Antibody Fv design against UPF0102 protein SAMN06265353_1200

The target is the bacterial UPF0102 protein SAMN06265353_1200: MKGKRFEDIACAYLESKGYKILRRNFYCKGGEIDIIAIEGDTVVFIEVKGSTKMTFGDPAERIDKRKIERLLRCMEEFLAENPYENVRVDALIVRGKEVEHIKGIEL

The starting Fv, numbered sequentially along each chain: VH: EVQLVESGGGLVQPGGSLRLSCAASGFFVLLNAVHWVRQSPGKGLEWVARIFKLLSETRYADSVKGRFTISADTSKNTAYLQMNSLRAEDTAIYYCSRFSGPEDGAFGYWGQGTLVTVSS VL: DIQMTQSPILLSASVGDRVTITCRASQDISNYLAWYQQRTNGSPRLLIYSASSLASGVPSRFSGSRSGTDFTLTISSLQPEDIADYYCQQGYSLPFTFGAGTKVEIK

Folding the sequences together gives this model.
Amino acid sequence: MKGKRFEDIACAYLESKGYKILRRNFYCKGGEIDIIAIEGDTVVFIEVKGSTKMTFGDPAERIDKRKIERLLRCMEEFLAENPYENVRVDALIVRGKEVEHIKGIEL
Amino acid sequence: EVQLVESGGGLVQPGGSLRLSCAASGFFVLLNAVHWVRQSPGKGLEWVARIFKLLSETRYADSVKGRFTISADTSKNTAYLQMNSLRAEDTAIYYCSRFSGPEDGAFGYWGQGTLVTVSS
Amino acid sequence: DIQMTQSPILLSASVGDRVTITCRASQDISNYLAWYQQRTNGSPRLLIYSASSLASGVPSRFSGSRSGTDFTLTISSLQPEDIADYYCQQGYSLPFTFGAGTKVEIK
Repeated sequence: MKGKRFEDIACAYLESKGYKILRRNFYCKGGEIDIIAIEGDTVVFIEVKGSTKMTFGDPAERIDKRKIERLLRCMEEFLAENPYENVRVDALIVRGKEVEHIKGIEL
Repeated sequence: EVQLVESGGGLVQPGGSLRLSCAASGFFVLLNAVHWVRQSPGKGLEWVARIFKLLSETRYADSVKGRFTISADTSKNTAYLQMNSLRAEDTAIYYCSRFSGPEDGAFGYWGQGTLVTVSS
Repeated sequence: DIQMTQSPILLSASVGDRVTITCRASQDISNYLAWYQQRTNGSPRLLIYSASSLASGVPSRFSGSRSGTDFTLTISSLQPEDIADYYCQQGYSLPFTFGAGTKVEIK
């Protein structure tokens, strides 16, 4: 799938920036999280997209509260078994060889 | 960088009420637990309350249960401590704080504190 | 509740001395033990987390160790700026609890 190639690029990028990858393709009821990683003191939930629109941080996307709610529920499922309390959401946009990293998306 | 700024302290009579604020920057209170810790000459450092809004979880020290309420307003990125039925022993500097790592149980980030004095 | 017994209450030492502060937990807390420094009119500052890990920006003269439920903060060579109150704290279970503190002064 296209997502796997983009995820491979995203993981390499994150590791080059000192992130520790905890999980890839975490499936939950109603959704999935592409990458879960640690940066310093924070567990980071990461959405990976190609050069098309993103779920978050896309200026053309006004509000998608249903996608946000599914993400939050998926995060809750992960945190129920892994009791971290410092959390962040990021997006990685993969454009060919280039990665744009949007840190700290406001939900 | 992570910053926490407390406000709302002051002088109040026993039985009175105050609301403390903890304005956060560098992280979102929706996604990060916020704790209140107080310090008094009589009891030293004392954990008071915790909110983790993402999981809809609140916890309180026994000494404040039923009198204090912790809450958060995610649109203002601010946590609050509503303190009712205040007693002399609630006199303290109140800090809001956050863990230093994802699961370490250690408070790496502290505000400057806000003084609450409960006196006749 | 887990009681944290800290000693000594007051420690007088000379610049350059090796200083040791101890903290004992009333039950097993694994490695969930933190040490804080607090200067006059200041907020607590994290020195050590996870019993022995040095927090960011903390001088290497500070170290922590664990033996069962006994925990030690060591300053290998006391400096004038180390005059402060020191606290241990267990982060194992709520309610989180603190030692009564150790005042360190220059004699």

All structures and binding effects here, however plausible, are computed predictions rather than measurements.

The first mutant is heavy-chain L31F, in CDR-H1. The leucine lies against target V87, R88 and L107 and shares a backbone hydrogen bond with V87. The mutant is predicted to bind far worse than the starting design, which remains the baseline. Phenylalanine keeps the bond and reaches target M75 and V89, but it leaves R88, and heavy-chain L54 loses target L72 and E76. The larger ring may crowd the neighbouring loop.

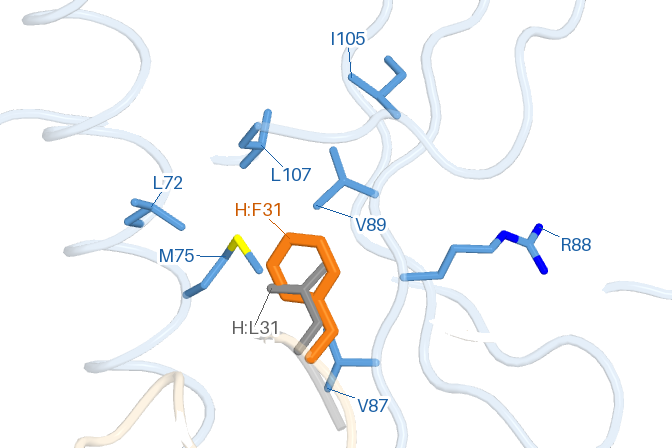
Heavy-chain L31F, with the old side chain gray, the new one orange, and target residues including M75, V87 and L107 blue. These views use one predicted model apiece and draw its polar contacts as dashes; some don't hold up in repeat predictions, and the text doesn't count them.

Heavy-chain E103P changes a CDR-H3 glutamate that rests on target Y84. Predicted binding is much worse. Proline touches target P83 and Y84, but heavy-chain P102 loses target V43 and Y84, and heavy-chain L54 loses target L72. Consecutive prolines probably restrict the loop to a less suitable shape.

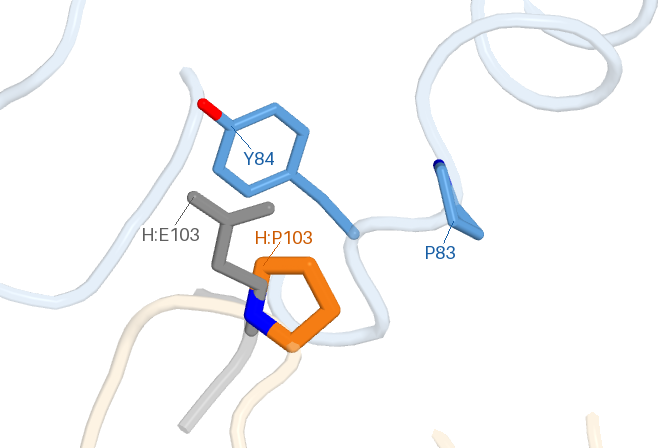
Heavy-chain E103P beside target P83 and Y84.

The next mutant combines heavy-chain N32L, L55D and Y109I. The asparagine touches target N86 and hydrogen-bonds to the V87 backbone, the leucine meets target E76, and the tyrosine hydrogen-bonds to target D41. It is predicted to bind far worse. No reliable placement on the target emerges. Losing the asparagine's bond and setting an aspartate near a glutamate are both plausible costs, though neither is isolated.

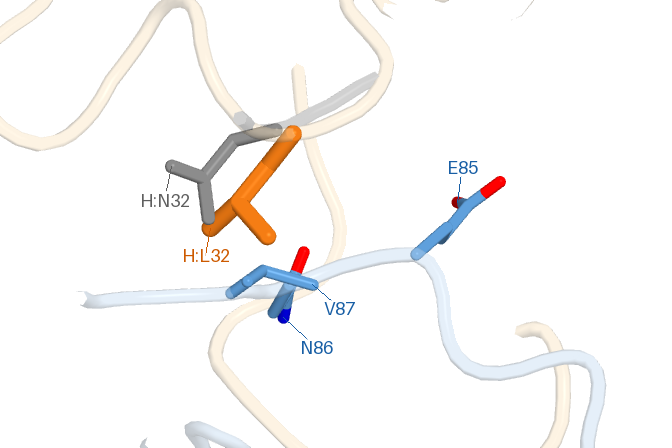
Heavy-chain N32L, overlaid on the baseline pose, with target E85, N86 and V87.

Heavy-chain F28A, A33D and F99L come together. Heavy-chain F28 covers target G104, I105 and E106, while heavy-chain A33 and F99 both touch target E85, their backbones bonding to target E85 and N86 respectively. This combination is predicted to bind much worse, and its position on the target is uncertain. The aspartate may repel target E85, but the individual effects cannot be separated.

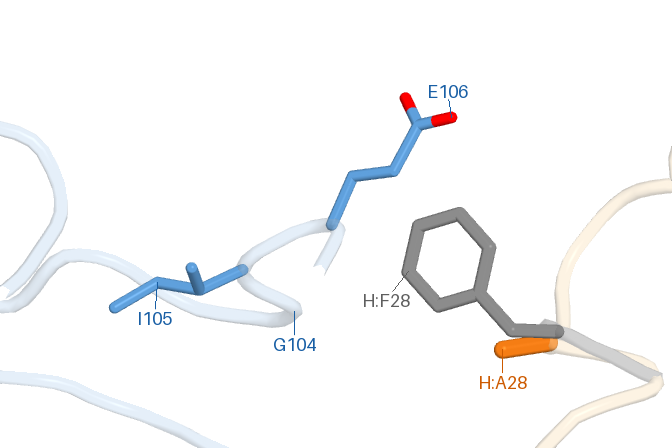
Heavy-chain F28A, overlaid on the baseline pose, with target G104, I105 and E106.

Heavy-chain L31R, N32I and A33N rewrite the CDR-H1 stretch that runs along target E85 to R88 and hydrogen-bonds to its backbone. The prediction is far worse binding, with no trustworthy model of the complex. Isoleucine cannot make the asparagine's side-chain bond, and the larger polar residues on either side may fit poorly where the backbones approach so closely.

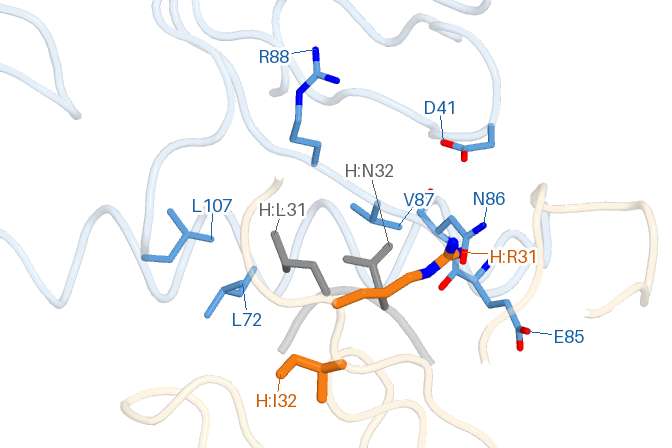
Heavy-chain L31R and N32I, overlaid on the baseline pose, near target N86, V87 and R88.

Another mutant carries heavy-chain A33R, L55K and G101L. The original residues contact target E85, E76 and N86 respectively, the glycine through a backbone hydrogen bond. It is predicted to bind far worse, and its binding arrangement is unresolved. Although the new positive charges look complementary to the target glutamates, there may be no room for large side chains in place of alanine and glycine.

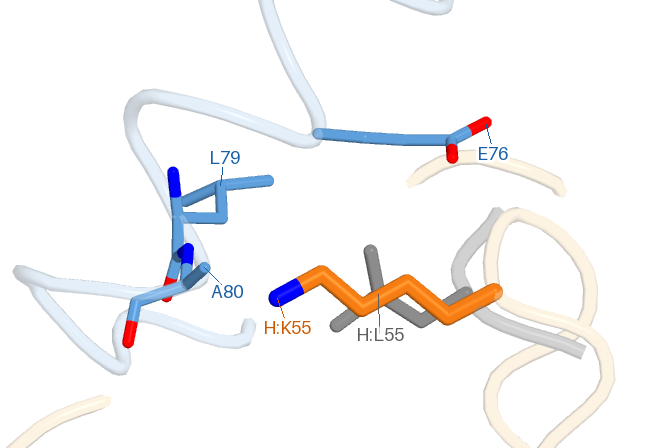
Heavy-chain L55K, overlaid on the baseline pose, with target E76, L79 and A80.

Heavy-chain F28P replaces the CDR-H1 ring lying across target G104, I105 and E106. This mutant is predicted to bind worse. Proline makes no lasting contact, and heavy-chain L54 loses target L72. Its compact side chain is probably too short to reach the target's C-terminal segment.

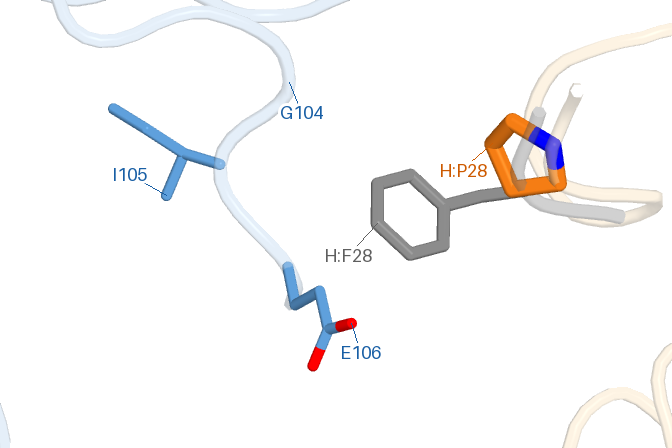
Heavy-chain F28P beside target G104, I105 and E106.

In CDR-H2, heavy-chain R50K changes an arginine that forms a salt bridge with target E85. The mutant is predicted to bind better and becomes the baseline. Lysine makes the same salt bridge, so the contacts alone do not explain the gain. Its smaller charged group may fit more easily among the residues surrounding that glutamate.

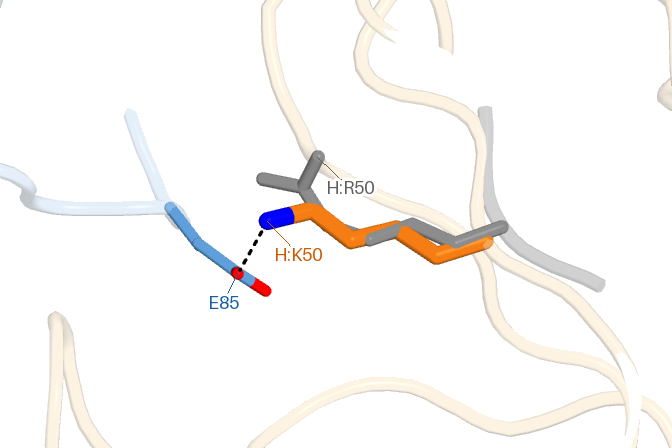
Heavy-chain R50K with target E85.

Heavy-chain E103D shortens the acidic side chain resting on target Y84. Predicted binding is about the same, so the baseline stays. Aspartate retains both the charge and the contact, suggesting that the extra length of glutamate adds little.

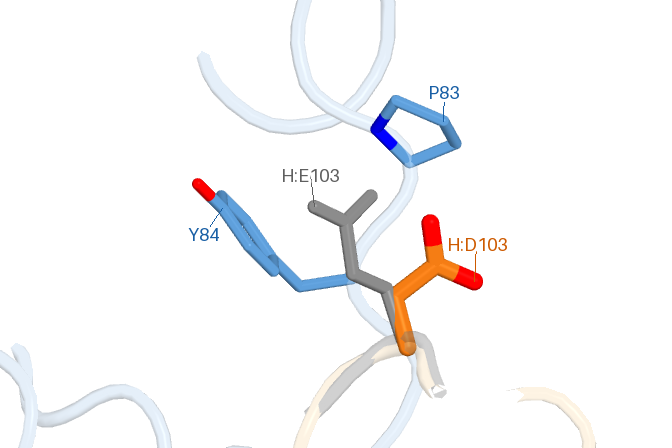
Heavy-chain E103D beside target P83 and Y84.

Heavy-chain F28Y, K50R and E103D are then combined. In the baseline, the phenylalanine touches target I105 and E106, the lysine pairs with target E85, and the glutamate meets target Y84. The mutant is predicted to bind far worse. Tyrosine hydrogen-bonds to the backbone of target G104 and keeps E106 but loses I105. The other two positions keep their partners, while heavy-chain L54 loses target L79. Restoring arginine probably explains part of the decline, and the tyrosine's share is unknown.

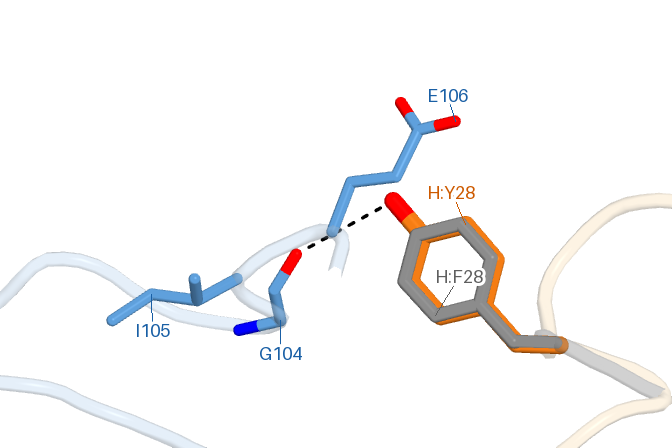
Heavy-chain F28Y with target G104, I105 and E106.

Heavy-chain R98L replaces a CDR-H3 arginine that forms a salt bridge with target D41 and both touches and hydrogen-bonds to target N86. Binding is predicted to be much worse. Leucine finds no stable partner, and heavy-chain P102 loses target V43, although heavy-chain F28 gains target G104. A shorter, uncharged side chain cannot supply the arginine's polar interactions, which is the likely cost.

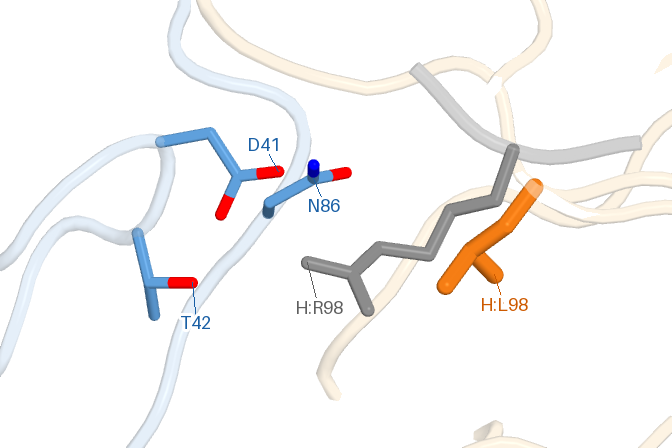
Heavy-chain R98L near target D41, T42 and N86.

Heavy-chain L30F enlarges a CDR-H1 residue that only grazes target L107. This mutant is predicted to bind better, and the mutation joins R50K in the baseline. The ring settles against L72 on a target helix, and heavy-chain P102 gains target I38. Phenylalanine appears to cover hydrophobic surface that leucine could not reach.

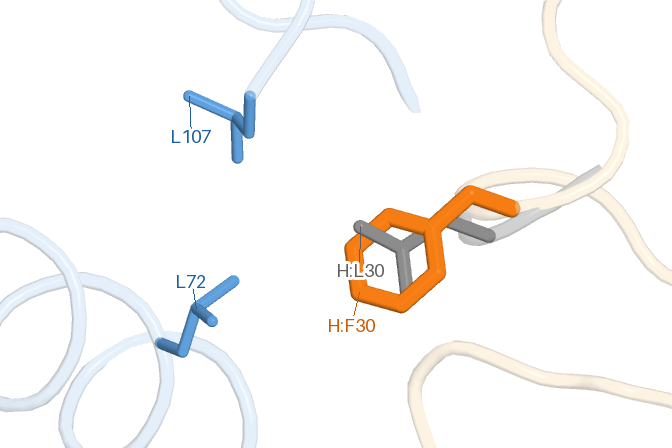
Heavy-chain L30F with target L72 and L107.

Heavy-chain P102T alters the CDR-H3 proline that sits against target I38, D41 and Y84 and shares a backbone hydrogen bond with target E85. Worse binding is predicted. Threonine keeps target I38 and Y84 and trades D41 for T42, but the backbone bond disappears. Heavy-chain R98 gains a hydrogen bond to target N86, apparently without making up the loss. Proline's rigidity may hold the loop in position for backbone pairing.

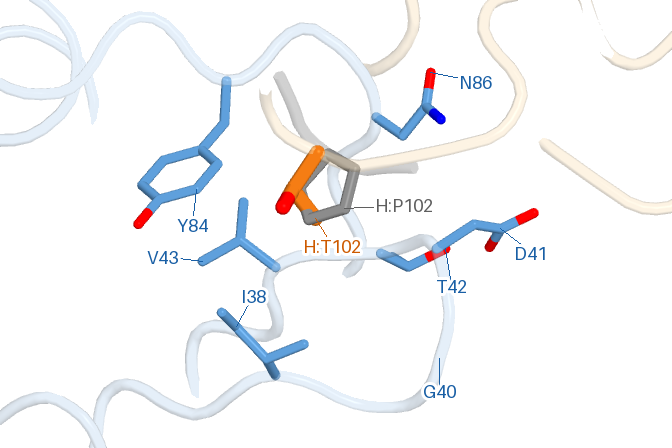
Heavy-chain P102T among target I38, D41, T42 and Y84.

The next mutant has heavy-chain F28Q, F99L and E103N. The first position touches target G104 and E106, the second target E85 and N86, and the third target Y84. It is predicted to bind about as well as the baseline and is not kept. Glutamine hydrogen-bonds to the backbone of target I105 and still meets E106, the other two retain their contacts, and heavy-chain F30 and L31 gain target L107. These positions seem to allow some variation, though gains and losses could be cancelling.

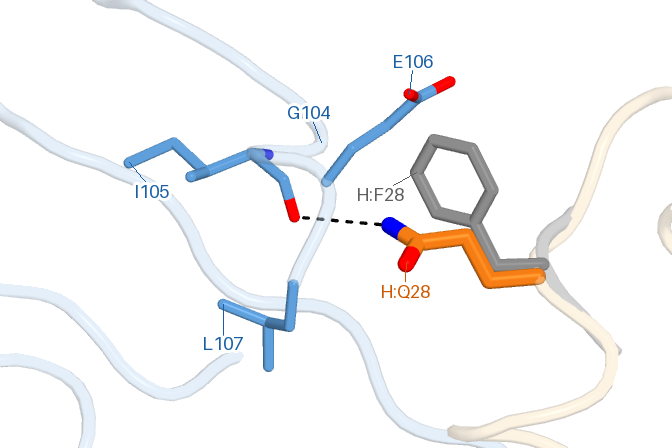
Heavy-chain F28Q beside target G104, I105, E106 and L107.

Heavy-chain H35W, F99G and S100D are made together. The histidine hydrogen-bonds to target E85, the phenylalanine lies against E85 with its backbone bonded to target N86, and the serine brushes target D41 and N86. The mutant is predicted to bind far worse. The Fv shifts, tryptophan scarcely meets target E85, glycine keeps only the backbone bond, and aspartate stays marginal. Heavy-chain G101 and P102 lose their backbone bonds, and heavy-chain L55 loses target L79. Disturbed packing around target E85 is a likely cause, but no single mutation can be blamed.

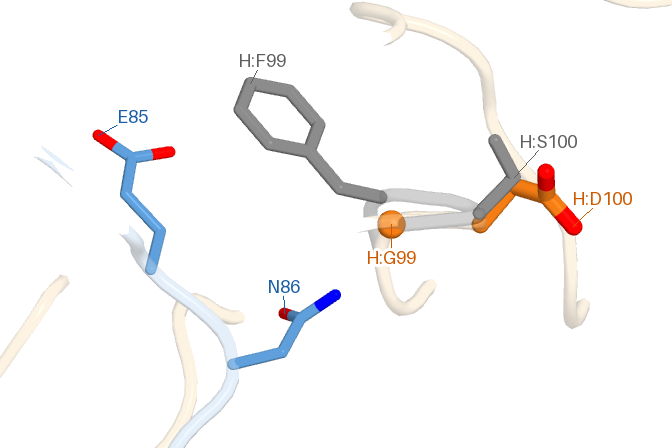
Heavy-chain F99G and S100D with target E85 and N86.

Heavy-chain E103D is tried on the baseline that now includes L30F, where the glutamate still touches target Y84. Predicted binding is essentially unchanged, and the mutation is not kept. Aspartate holds the same contact, again suggesting that either length suffices.

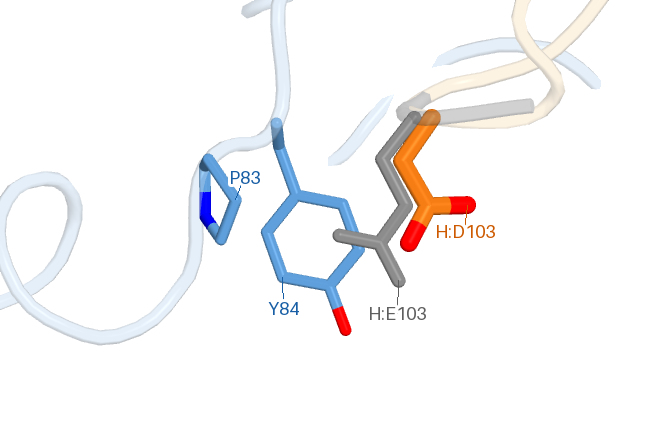
Heavy-chain E103D next to target P83 and Y84.

Heavy-chain V34I, E103D and Y109R form the next mutant. The CDR-H1 valine has no regular target contact, the glutamate meets target Y84, and the CDR-H3 tyrosine hydrogen-bonds to target D41. The combination is predicted to bind better and becomes the baseline. Aspartate keeps its contact, while neither isoleucine nor arginine steadily touches the target, so the contacts do not explain the gain. Since E103D alone is neutral, V34I, Y109R or the combination is presumably responsible, perhaps through better support of CDR-H1 or longer-range attraction to the acidic target surface.

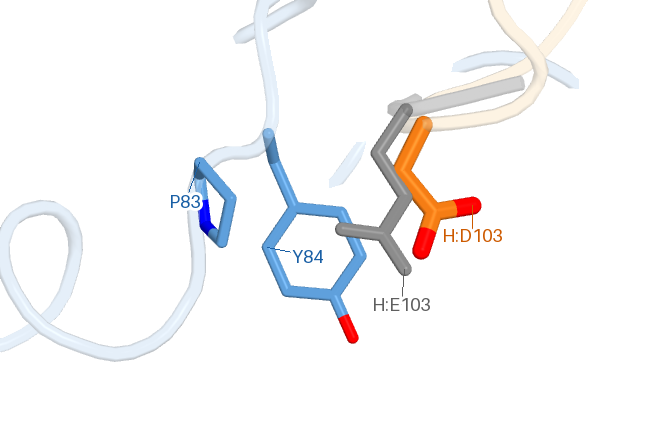
Heavy-chain E103D with target P83 and Y84.

The best design overall carries heavy-chain L30F, V34I, R50K, E103D and Y109R, with the light-chain sequence unchanged. It is predicted to bind far better than the starting Fv, and its interface is modelled with confidence.

Its sequence: VH: EVQLVESGGGLVQPGGSLRLSCAASGFFVFLNAIHWVRQSPGKGLEWVAKIFKLLSETRYADSVKGRFTISADTSKNTAYLQMNSLRAEDTAIYYCSRFSGPDDGAFGRWGQGTLVTVSS VL: DIQMTQSPILLSASVGDRVTITCRASQDISNYLAWYQQRTNGSPRLLIYSASSLASGVPSRFSGSRSGTDFTLTISSLQPEDIADYYCQQGYSLPFTFGAGTKVEIK

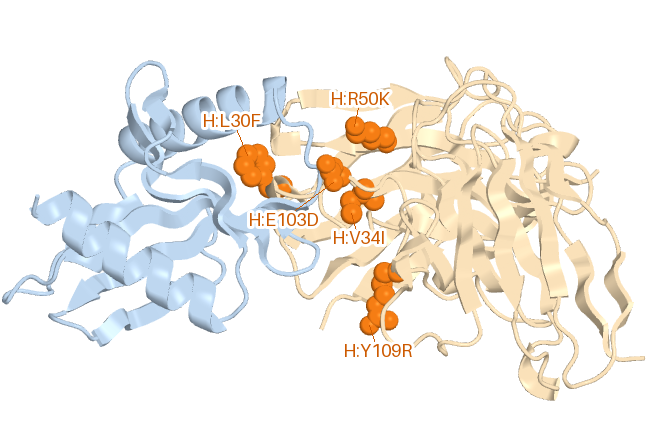
The whole final complex, with the target pale blue, the Fv pale orange and side chains that differ from the start as orange spheres.

The predictions favor a binder whose heavy-chain loops grip target E85, N86 and V87. Target E85 takes a salt bridge from heavy-chain position 50, preferably lysine, a hydrogen bond from heavy-chain H35, and packing from heavy-chain A33, F52 and F99. The backbones of heavy-chain L31, A33, F99, G101 and P102 hydrogen-bond to this stretch, as does the side chain of heavy-chain N32. Arginine is favored at heavy-chain position 98 to pair with target D41, and proline at heavy-chain position 102, probably to shape the loop.

Around this polar centre, the models favor hydrophobic side chains of suitable size: phenylalanine at heavy-chain position 30 against target L72, but leucine at heavy-chain position 31. Heavy-chain L54 and L55 cover the target helix around M75, E76 and L79. Heavy-chain position 28 seems to need enough reach to meet target E106, while heavy-chain position 103 accepts either acidic residue against target Y84.

The predictions argue against proline at heavy-chain positions 28 and 103, phenylalanine at heavy-chain position 31, and loss of the salt bridge to target D41. Less certainly, because the evidence comes from combined mutations, they also discourage hydrophobic replacements for heavy-chain N32, larger residues in place of heavy-chain A33 or G101, and drastic changes of size around target E85.